Biochemist: The target is PurS, a subunit of phosphoribosylformylglycinamidine synthase from Cyanobacteriota: MSQKFNSRVYVTLRPSVLDTAGTAVESGLHQLGYQGVENVRIGKYIELSITAANKEEADQQLHAMCDQLLANPVIENYCFELIPVEE

The starting antibody Fv, numbered sequentially along each chain, is: VH: QVQLVQSGAEVKKPGASVKVSCKASGYTSTKSLISWVRQAPGQGIEWMGWIDTDGTLTNYAQKVQGRVTMTTDRSTSTAYMDLRSLRSDDTAVYYCARDEIDRTESSKSRIGMGVWGQGTTVTVSS VL: DVVMTQSPLSLPVTLGQPASISCRSSQSLVDFFGNTLLNWFQQRPGQSPRRLIYKASNRDSGVPDRFSGSGSGTDFTLKISRVEAEDVGFYYCMQDMQEPLTFGGGTKVEIK

Folding the sequences together gives this model.
């Protein structure tokens, strides 16, 4: 029997890698008067649904999708959530 | 399972260049970063930069910016670090190191310098 | 740059006794998700460094359980519960939070 899962995927640059988009946003916030803001980082949030035999298979497919497309395998980290769809 | 084997020791004069190789062997199915560090005699460890295994991305430490070029040869799974305009304070053991992966059921992150080469001694003297 | 300060610089120990090495960073190594980006390395005499601990407290594969890491924020500790002869060498902490990646100055562990 197959099961449908909703997924939230979070993709971020490795902390040590310079985030030029984050730096630009941080600078803009300082110009707007938010001087206490620091360490702004920009990532990707991806929503999707997947059908698999079980959660373990869904986990494996999500890892494959992240490794092949959703994340840069060199400079990005990822994590995801799987939520079974009732019914 | 991945092993990194570096080229042999080098003796150079000031002003010369050195190119150190770092060959990966064993199974490696994922792209990664190869970092380069050096350790002067009796000193700590200094990061020099990294290159990705496809050779498309680099980042160099500011102290060596302008004198270092890192490259890869994908057909031989070998990374190279070329340091030019050598000075006596470049005398050190040079190491390459490869990132490893911390994978859980629902996440993946890279952690630096999990697998190290054996080191390459570079001596710069008159 | 993140400055990493280790103490002691030299640590003579008696075989079978515990050892403790401190490392302090000039800024927090905790990322937004609560990961502590601090690694410990061992360099035996004449060998290249070997990672022992990643993310402050996780032992690498093949590292004996007598090694443990702890700490968060800016203060970190590597402990060896019972020192063995093979543990002689230098130990380094490294931060993986910000480039340039920086190492502590090292701690020499030796048998007295």
């Amino acid at each position: 029997m197959s099961q449908k899962f909703n997924s939230r995927v979070y993709v971020t640059l490795r902390p040590s890698v310079l985030d030029t988009a984050g730096t630009a946003v941080e600078s803009g916030l300082h110009q707007l008067g938010y001087q206490g803001v620091e360490n702004v980082r920009i990532g990707k949030y991806i929503e999707l649904s997947i059908t698999a035999a079980n959660k373990e298979e869904a986990d494996q497919q999500l890892h494959a999708m992240c490794d092949q497309l959703l994340a840069n395998p060199v400079i990005e980290n990822y994590c995801f959530e799987l939520i079974p769809v009732e019914e | 399972q991945v092993q990194l084997v570096q080229s042999g020791a080098e003796v150079k004069k000031p002003g010369a260049s050195v190119k150190v190789s770092c060959k990966a062997s064993g199974y490696t199915s994922t792209k990664s970063l190869i970092s380069w560090v050096r350790q002067a005699p009796g000193q700590g460890i200094e990061w020099m930069g990294w290159i990705d295994t496809d050779g498309t991305l680099t980042n160099y430490a500011q102290k060596v910016q302008g004198r270092v070029t890192m490259t890869t040869d994908r057909s031989t799974s070998t990374a190279y670090m070329d340091l030019r305009s050598l000075r006596s304070d470049d005398t050190a053991v040079y190491y390459c190191a490869r990132d490893e992966i911390d994978r859980t059921e629902s996440s993946k992150s890279r952690i630096g310098m999990g697998v190290w080469g054996q080191g390459t001694t570079v001596t710069v003297s008159s | 740059d993140v400055v990493m300060t280790q103490s002691p610089l030299s640590l003579p120990v008696t075989l079978g006794q515990p050892a403790s090495i401190s490392c302090r960073s000039s800024q927090s190594l905790v990322d937004f998700f609560g990961n502590t980006l601090l690694n410990w390395f061992q360099q035996r005499p004449g060998q290249s460094p070997r990672r022992l601990i990643y993310k402050a407290s996780n032992r690498d594969s093949g590292v004996p359980d007598r090694f443990s890491g702890s700490g968060s924020g800016t203060d970190f500790t590597l402990k060896i519960s019972r020192v063995e002869a093979e543990d002689v060498g230098f130990y380094y902490c490294m931060q993986d939070m910000q480039e340039p990646l920086t190492f502590g100055g090292g701690t020499k562990v030796e048998i007295k």

Structural biologist: All structures and binding outcomes here are computational predictions, and none has been measured.

Biochemist: What does the first trial, heavy K31Y/L57D/S109P/G112N, do?

Structural biologist: Predicted affinity falls sharply, with no reliable pose. In the starting design, heavy K31 in CDR-H1 and L57 in CDR-H2 rest against target V74 and I75. Aspartate may suit that hydrophobic patch poorly, but the substitutions cannot be judged separately.

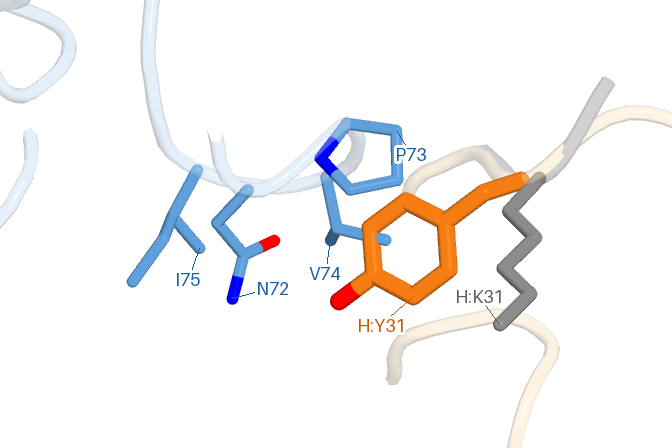
Heavy K31Y overlaid on the earlier pose near target V74 and I75, with old side chains gray, new ones orange and target residues blue. Dashes in these pictures mark polar contacts in a single prediction; the text counts only contacts that most of the models share.

Biochemist: And heavy S107Q/K108W/S109T with light M97S?

Structural biologist: Computed binding goes far down, and the pose is uncertain. Heavy residues 107 to 109, in CDR-H3, originally follow the target strand from C79 to N77. Heavy K108 also forms a salt bridge with target D67, which tryptophan cannot do.

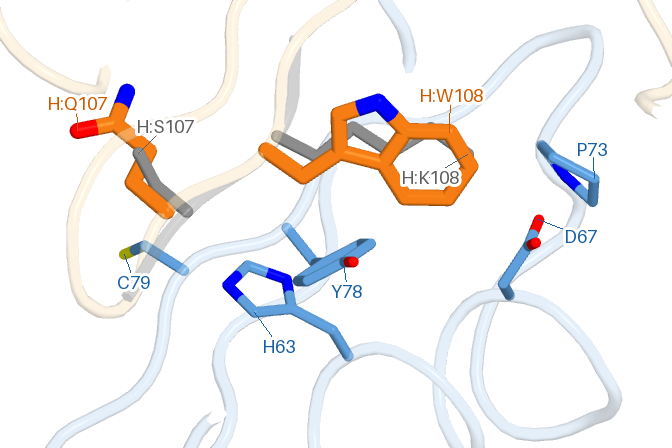
Heavy K108W/S107Q with target D67, Y78 and C79.

Biochemist: What about heavy S109G with light E99D?

Structural biologist: This is expected to be a much weaker binder, without a dependable pose. Heavy S109 lay against target N77, and light E99 in CDR-L3 against target S16. Shorter side chains may lose those contacts, and glycine could loosen CDR-H3.

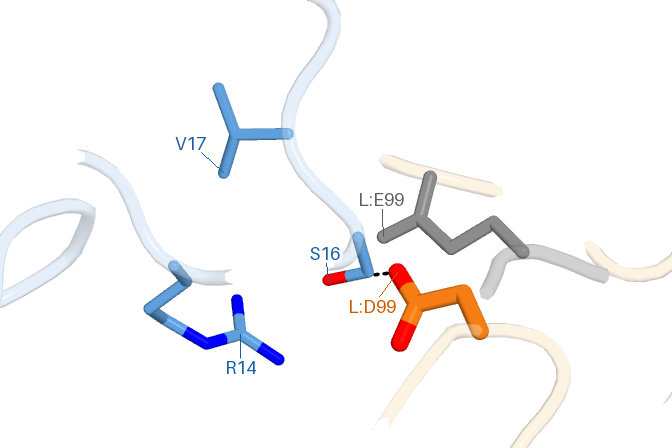
Light E99D beside target R14, S16 and V17.

Biochemist: Next comes heavy E105S/S106G/K108L with light D96E.

Structural biologist: Predicted affinity is about unchanged, so the starting design remains the current lead. Heavy S105 replaces a like-charge approach to target D59 with a hydrogen bond, while heavy L108 gives up the D67 salt bridge; these may offset each other. Backbone bonds to target Y78 and F80 survive, and light E96 still pairs with target R14.

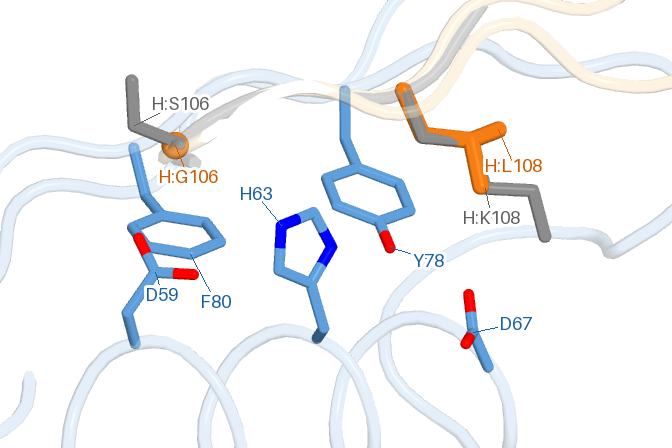
Heavy K108L/S106G with target D59, D67, Y78 and F80.

Biochemist: How does heavy S32G with light D31A/D96G/E99H fare?

Structural biologist: Computed binding goes down. Light H99 contacts target L18 where glutamate met S16, and light G96 loses the salt bridge to target R14. Heavy R110 now sits close to that arginine, so poorer charge balance is a plausible cause.

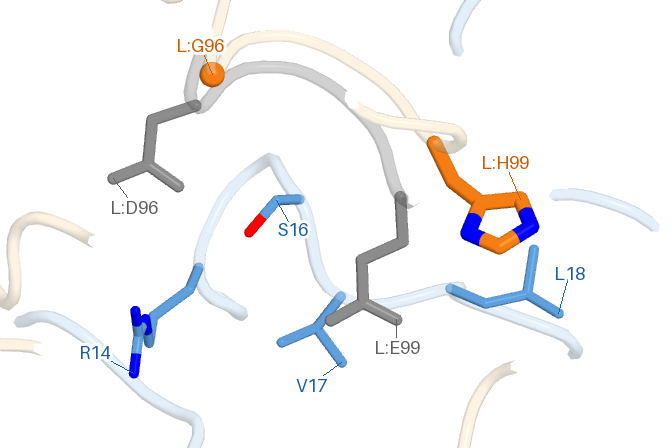
Light E99H/D96G near target R14, S16 and L18.

Biochemist: And heavy D99E/R103K/G112L with light L37F?

Structural biologist: Predicted affinity falls steeply, leaving no trustworthy pose. In the current lead, heavy D99 pairs with target R14, heavy R103 binds target H63 and D67, and light L37 in CDR-L1 touches target P15. The charges are conserved, so shape or added bulk may matter.

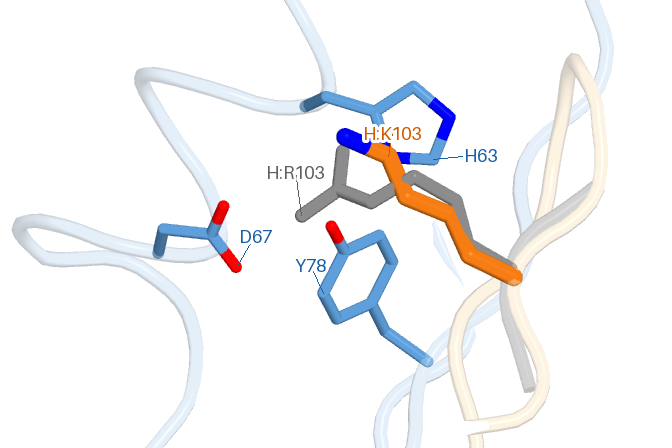
Heavy R103K with target H63, D67 and Y78.

Biochemist: What happens with heavy L33G/L57F/S107T/G112K?

Structural biologist: A far weaker binder is expected, and its placement is unresolved. Glycine removes the heavy L33 side chain that covered target V74. Heavy G112 grazed target R14, so lysine there might be repelled.

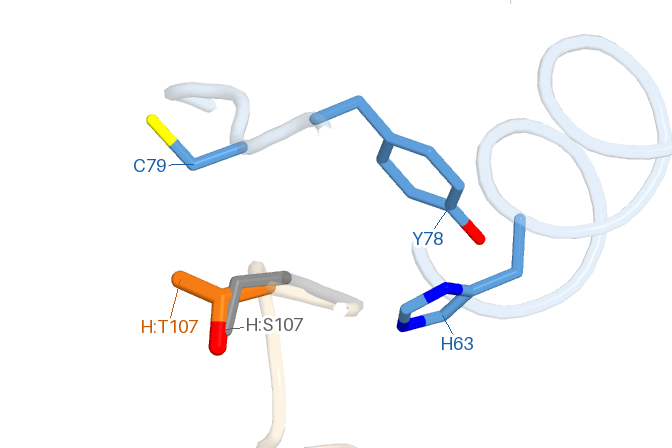
Heavy S107T near target H63, Y78 and C79.

Biochemist: Then heavy S107L/R110E with light D96W/M97R?

Structural biologist: Computed binding goes down heavily, with no credible pose. Heavy R110 lay against target R14 and V74 and hydrogen-bonded to the P73 backbone. Glutamate cannot donate that bond, and light W96 cannot form a salt bridge with target R14.

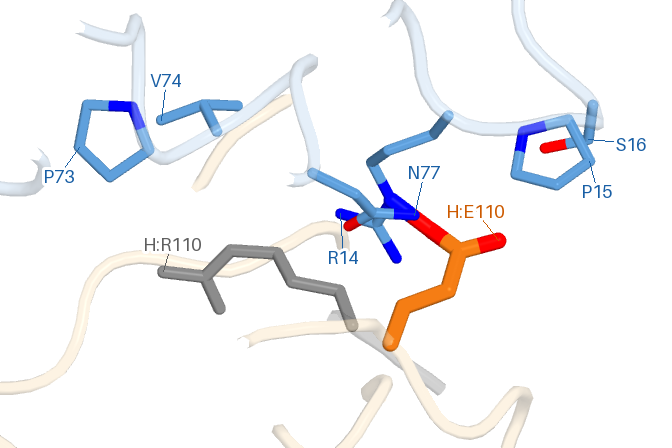
Heavy R110E with target R14, P73, V74 and N77.

Biochemist: What about heavy S106A/R110H?

Structural biologist: Predicted affinity rises, making this the current lead. Heavy A106 retains serine's backbone bond and contact with target F80. Heavy H110 keeps arginine's contacts and adds a hydrogen bond to the target E76 backbone, while heavy R103 gains one to target Y78. A mostly neutral histidine may sit more comfortably beside target R14, though neither substitution is tested alone.

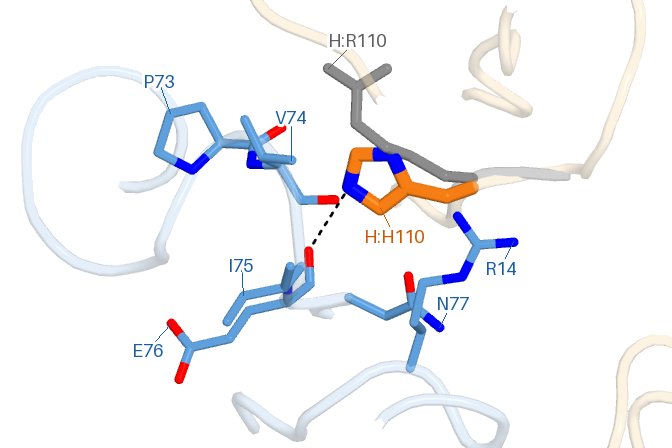
Heavy R110H with target R14, P73, V74 and E76.

Biochemist: How about heavy S32N/L57T/R103F/S109P?

Structural biologist: Computed binding goes far down, and no pose is convincing. Phenylalanine cannot reproduce heavy R103's polar bonds to target H63, D67 and Y78. Proline at heavy 109 might also distort the loop along the target strand.

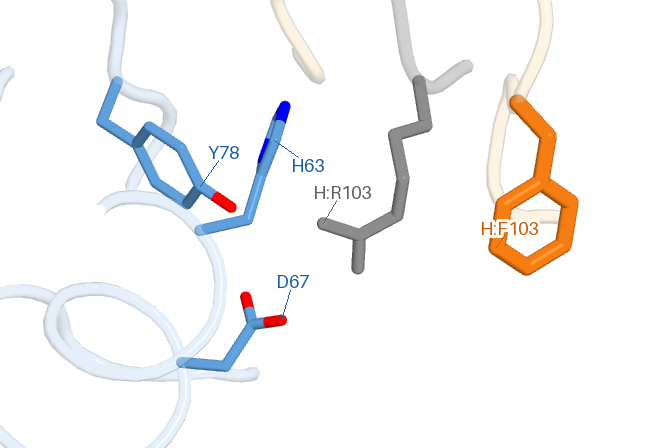
Heavy R103F overlaid on the earlier pose, with target H63, D67 and Y78.

Biochemist: And heavy T58A/A106S/H110R with light D96E?

Structural biologist: This is expected to be a much weaker binder. Restoring heavy S106 and R110 comes with loss of the bond to the target E76 backbone and of heavy R103's hydrogen bonds to target H63 and Y78. Heavy 58 makes no lasting contact, and light E96 keeps its salt bridge. The reversions may contribute, but the contacts hardly explain so large a drop.

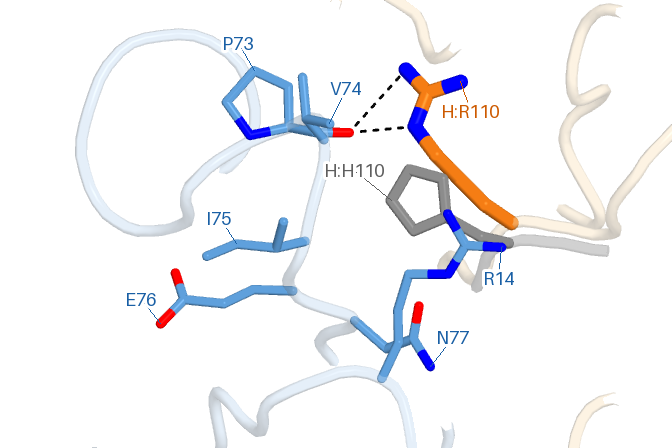
Heavy H110R with target R14, P73, V74 and E76.

Biochemist: What does heavy I101P/E105R with light D96E/Q98Y do?

Structural biologist: Computed binding goes up, and this becomes the current lead. Heavy E105 paired with target K55 but sat near D59; arginine reverses that, pairing with D59 while approaching K55. Light E96 still binds target R14, and light Y98 only brushes target S16 and N39. Heavy P101 has no steady contact but might stiffen CDR-H3. No single substitution can be credited.

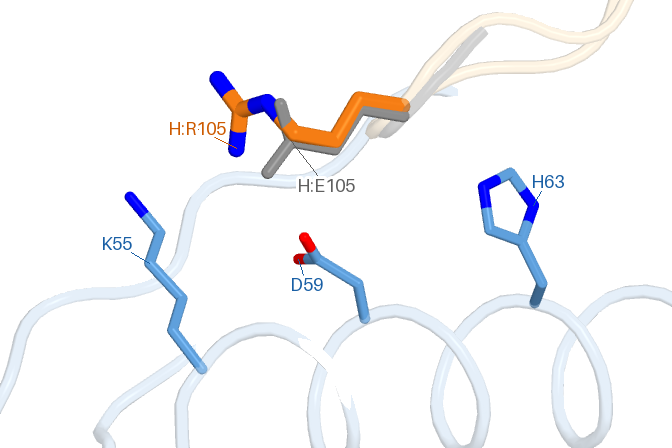
Heavy E105R with target K55, D59 and H63.

Biochemist: Next is heavy S32F/K108W with light E96T/E99R.

Structural biologist: Predicted affinity falls a long way, without a reliable pose. Heavy 108 and light 96 lose the charges that paired with target D67 and R14. Leucine was tolerated at heavy 108, so tryptophan's bulk may matter more than the missing charge.

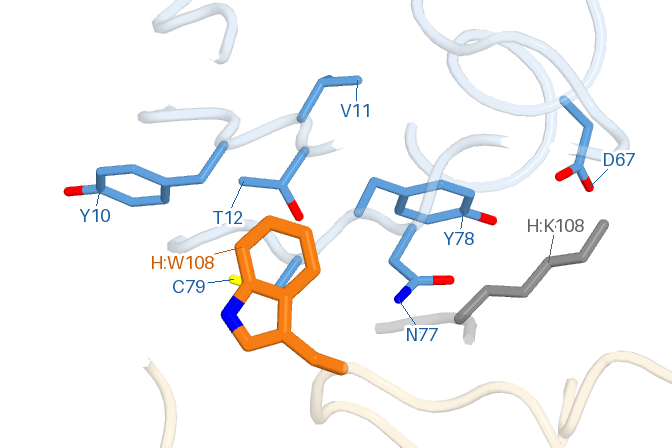
Heavy K108W overlaid on the earlier pose, near target D67, Y78 and C79.

Biochemist: And light A56V/M97W?

Structural biologist: A weaker binder is expected. Light 56, in CDR-L2, has no steady target contact either way. Light W97 meets target P15 as methionine did, but neighboring light E96 loses its salt bridge to target R14, which may account for the decline.

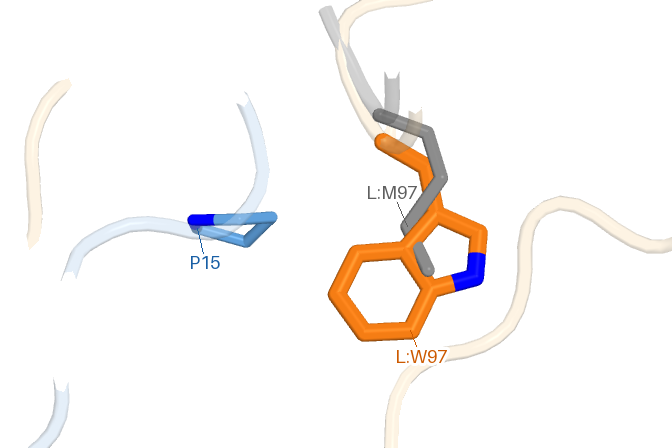
Light M97W beside target P15.

Biochemist: What about heavy R105G/A106M/K108Y with light L101R?

Structural biologist: Computed binding goes down sharply, with the pose undetermined. Heavy 105 and 108 can no longer form salt bridges with target D59 and D67. Methionine and tyrosine might also crowd the backbone pairing with target F80 and Y78.

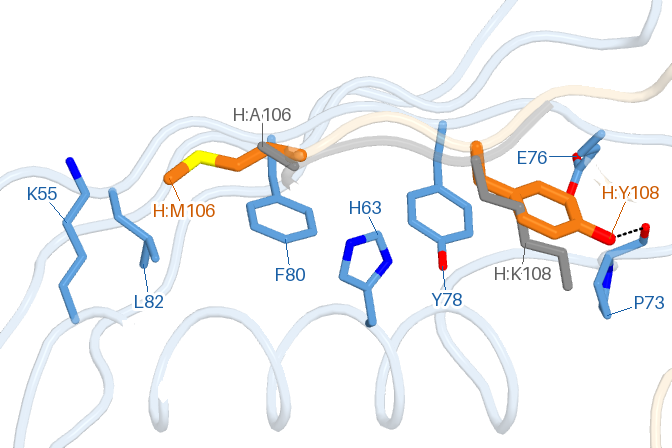
Heavy A106M/K108Y near target H63, Y78 and F80.

Biochemist: How does heavy D99P/A106L/S107R with light E96D fare?

Structural biologist: Predicted affinity falls greatly, and no pose is dependable. Proline removes heavy D99's salt bridge to target R14. Leucine and arginine may be too large where small residues lay against target F80 and C79.

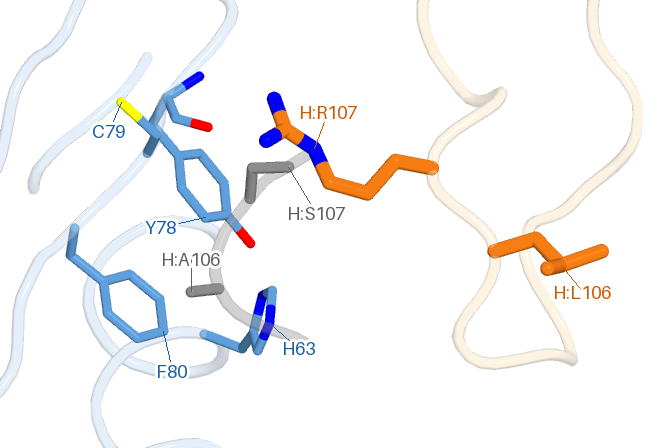
Heavy S107R/A106L overlaid on the earlier pose, with target Y78, C79 and F80.

Biochemist: And heavy L57F/D102E with light D60S/M97W?

Structural biologist: This is expected to be a stronger binder and becomes the current lead. Heavy F57 covers target V17 as well as I75. Light W97 keeps target P15, reaches R41 and forms a backbone bond with S16, this time with light E96's salt bridge intact. Heavy 102 and light 60 make no steady contact. Both aromatics appeared in earlier unfavorable combinations, so their value may depend on the surrounding residues.

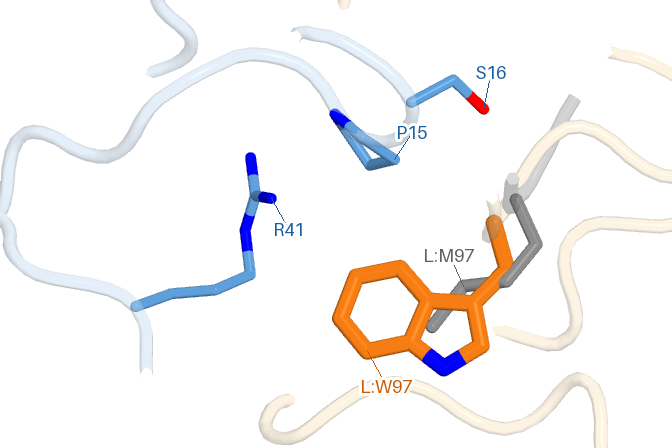
Light M97W with target P15, S16 and R41.

Biochemist: Which design is best overall?

Structural biologist: That one, with predicted affinity far above the start and a confidently modelled interface. It carries heavy L57F/I101P/D102E/E105R/S106A/R110H and light D60S/D96E/M97W/Q98Y: VH: QVQLVQSGAEVKKPGASVKVSCKASGYTSTKSLISWVRQAPGQGIEWMGWIDTDGTFTNYAQKVQGRVTMTTDRSTSTAYMDLRSLRSDDTAVYYCARDEPERTRASKSHIGMGVWGQGTTVTVSS VL: DVVMTQSPLSLPVTLGQPASISCRSSQSLVDFFGNTLLNWFQQRPGQSPRRLIYKASNRSSGVPDRFSGSGSGTDFTLKISRVEAEDVGFYYCMQEWYEPLTFGGGTKVEIK

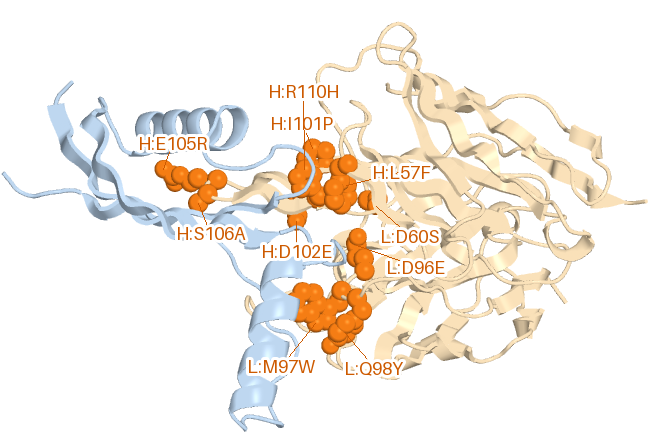
The final complex, with the target pale blue, the binder pale orange and side chains that differ from the start as orange spheres.

Biochemist: So what does this target want from a binder?

Structural biologist: The predictions favor a CDR-H3 that pairs backbone to backbone with target Y78 and F80, with small residues at heavy 106 and 107, serine at 109 and histidine at 110. Basic residues at heavy 103, 105 and 108 face the helix bearing target D59 and D67, although 105 and 108 tolerated neutral replacements in one combination. Acids at heavy 99 and light 96 pair with target R14. Hydrophobic residues at heavy 33 and 57 cover target V74, I75 and V17, and tryptophan at light 97 can fit against P15 and R41.

They disfavor bulk at heavy 106 and 107, aromatics at heavy 108, replacing heavy R103, S109 or G112, and removing the acids beside target R14. Because the substitutions came in groups, these preferences are inferences.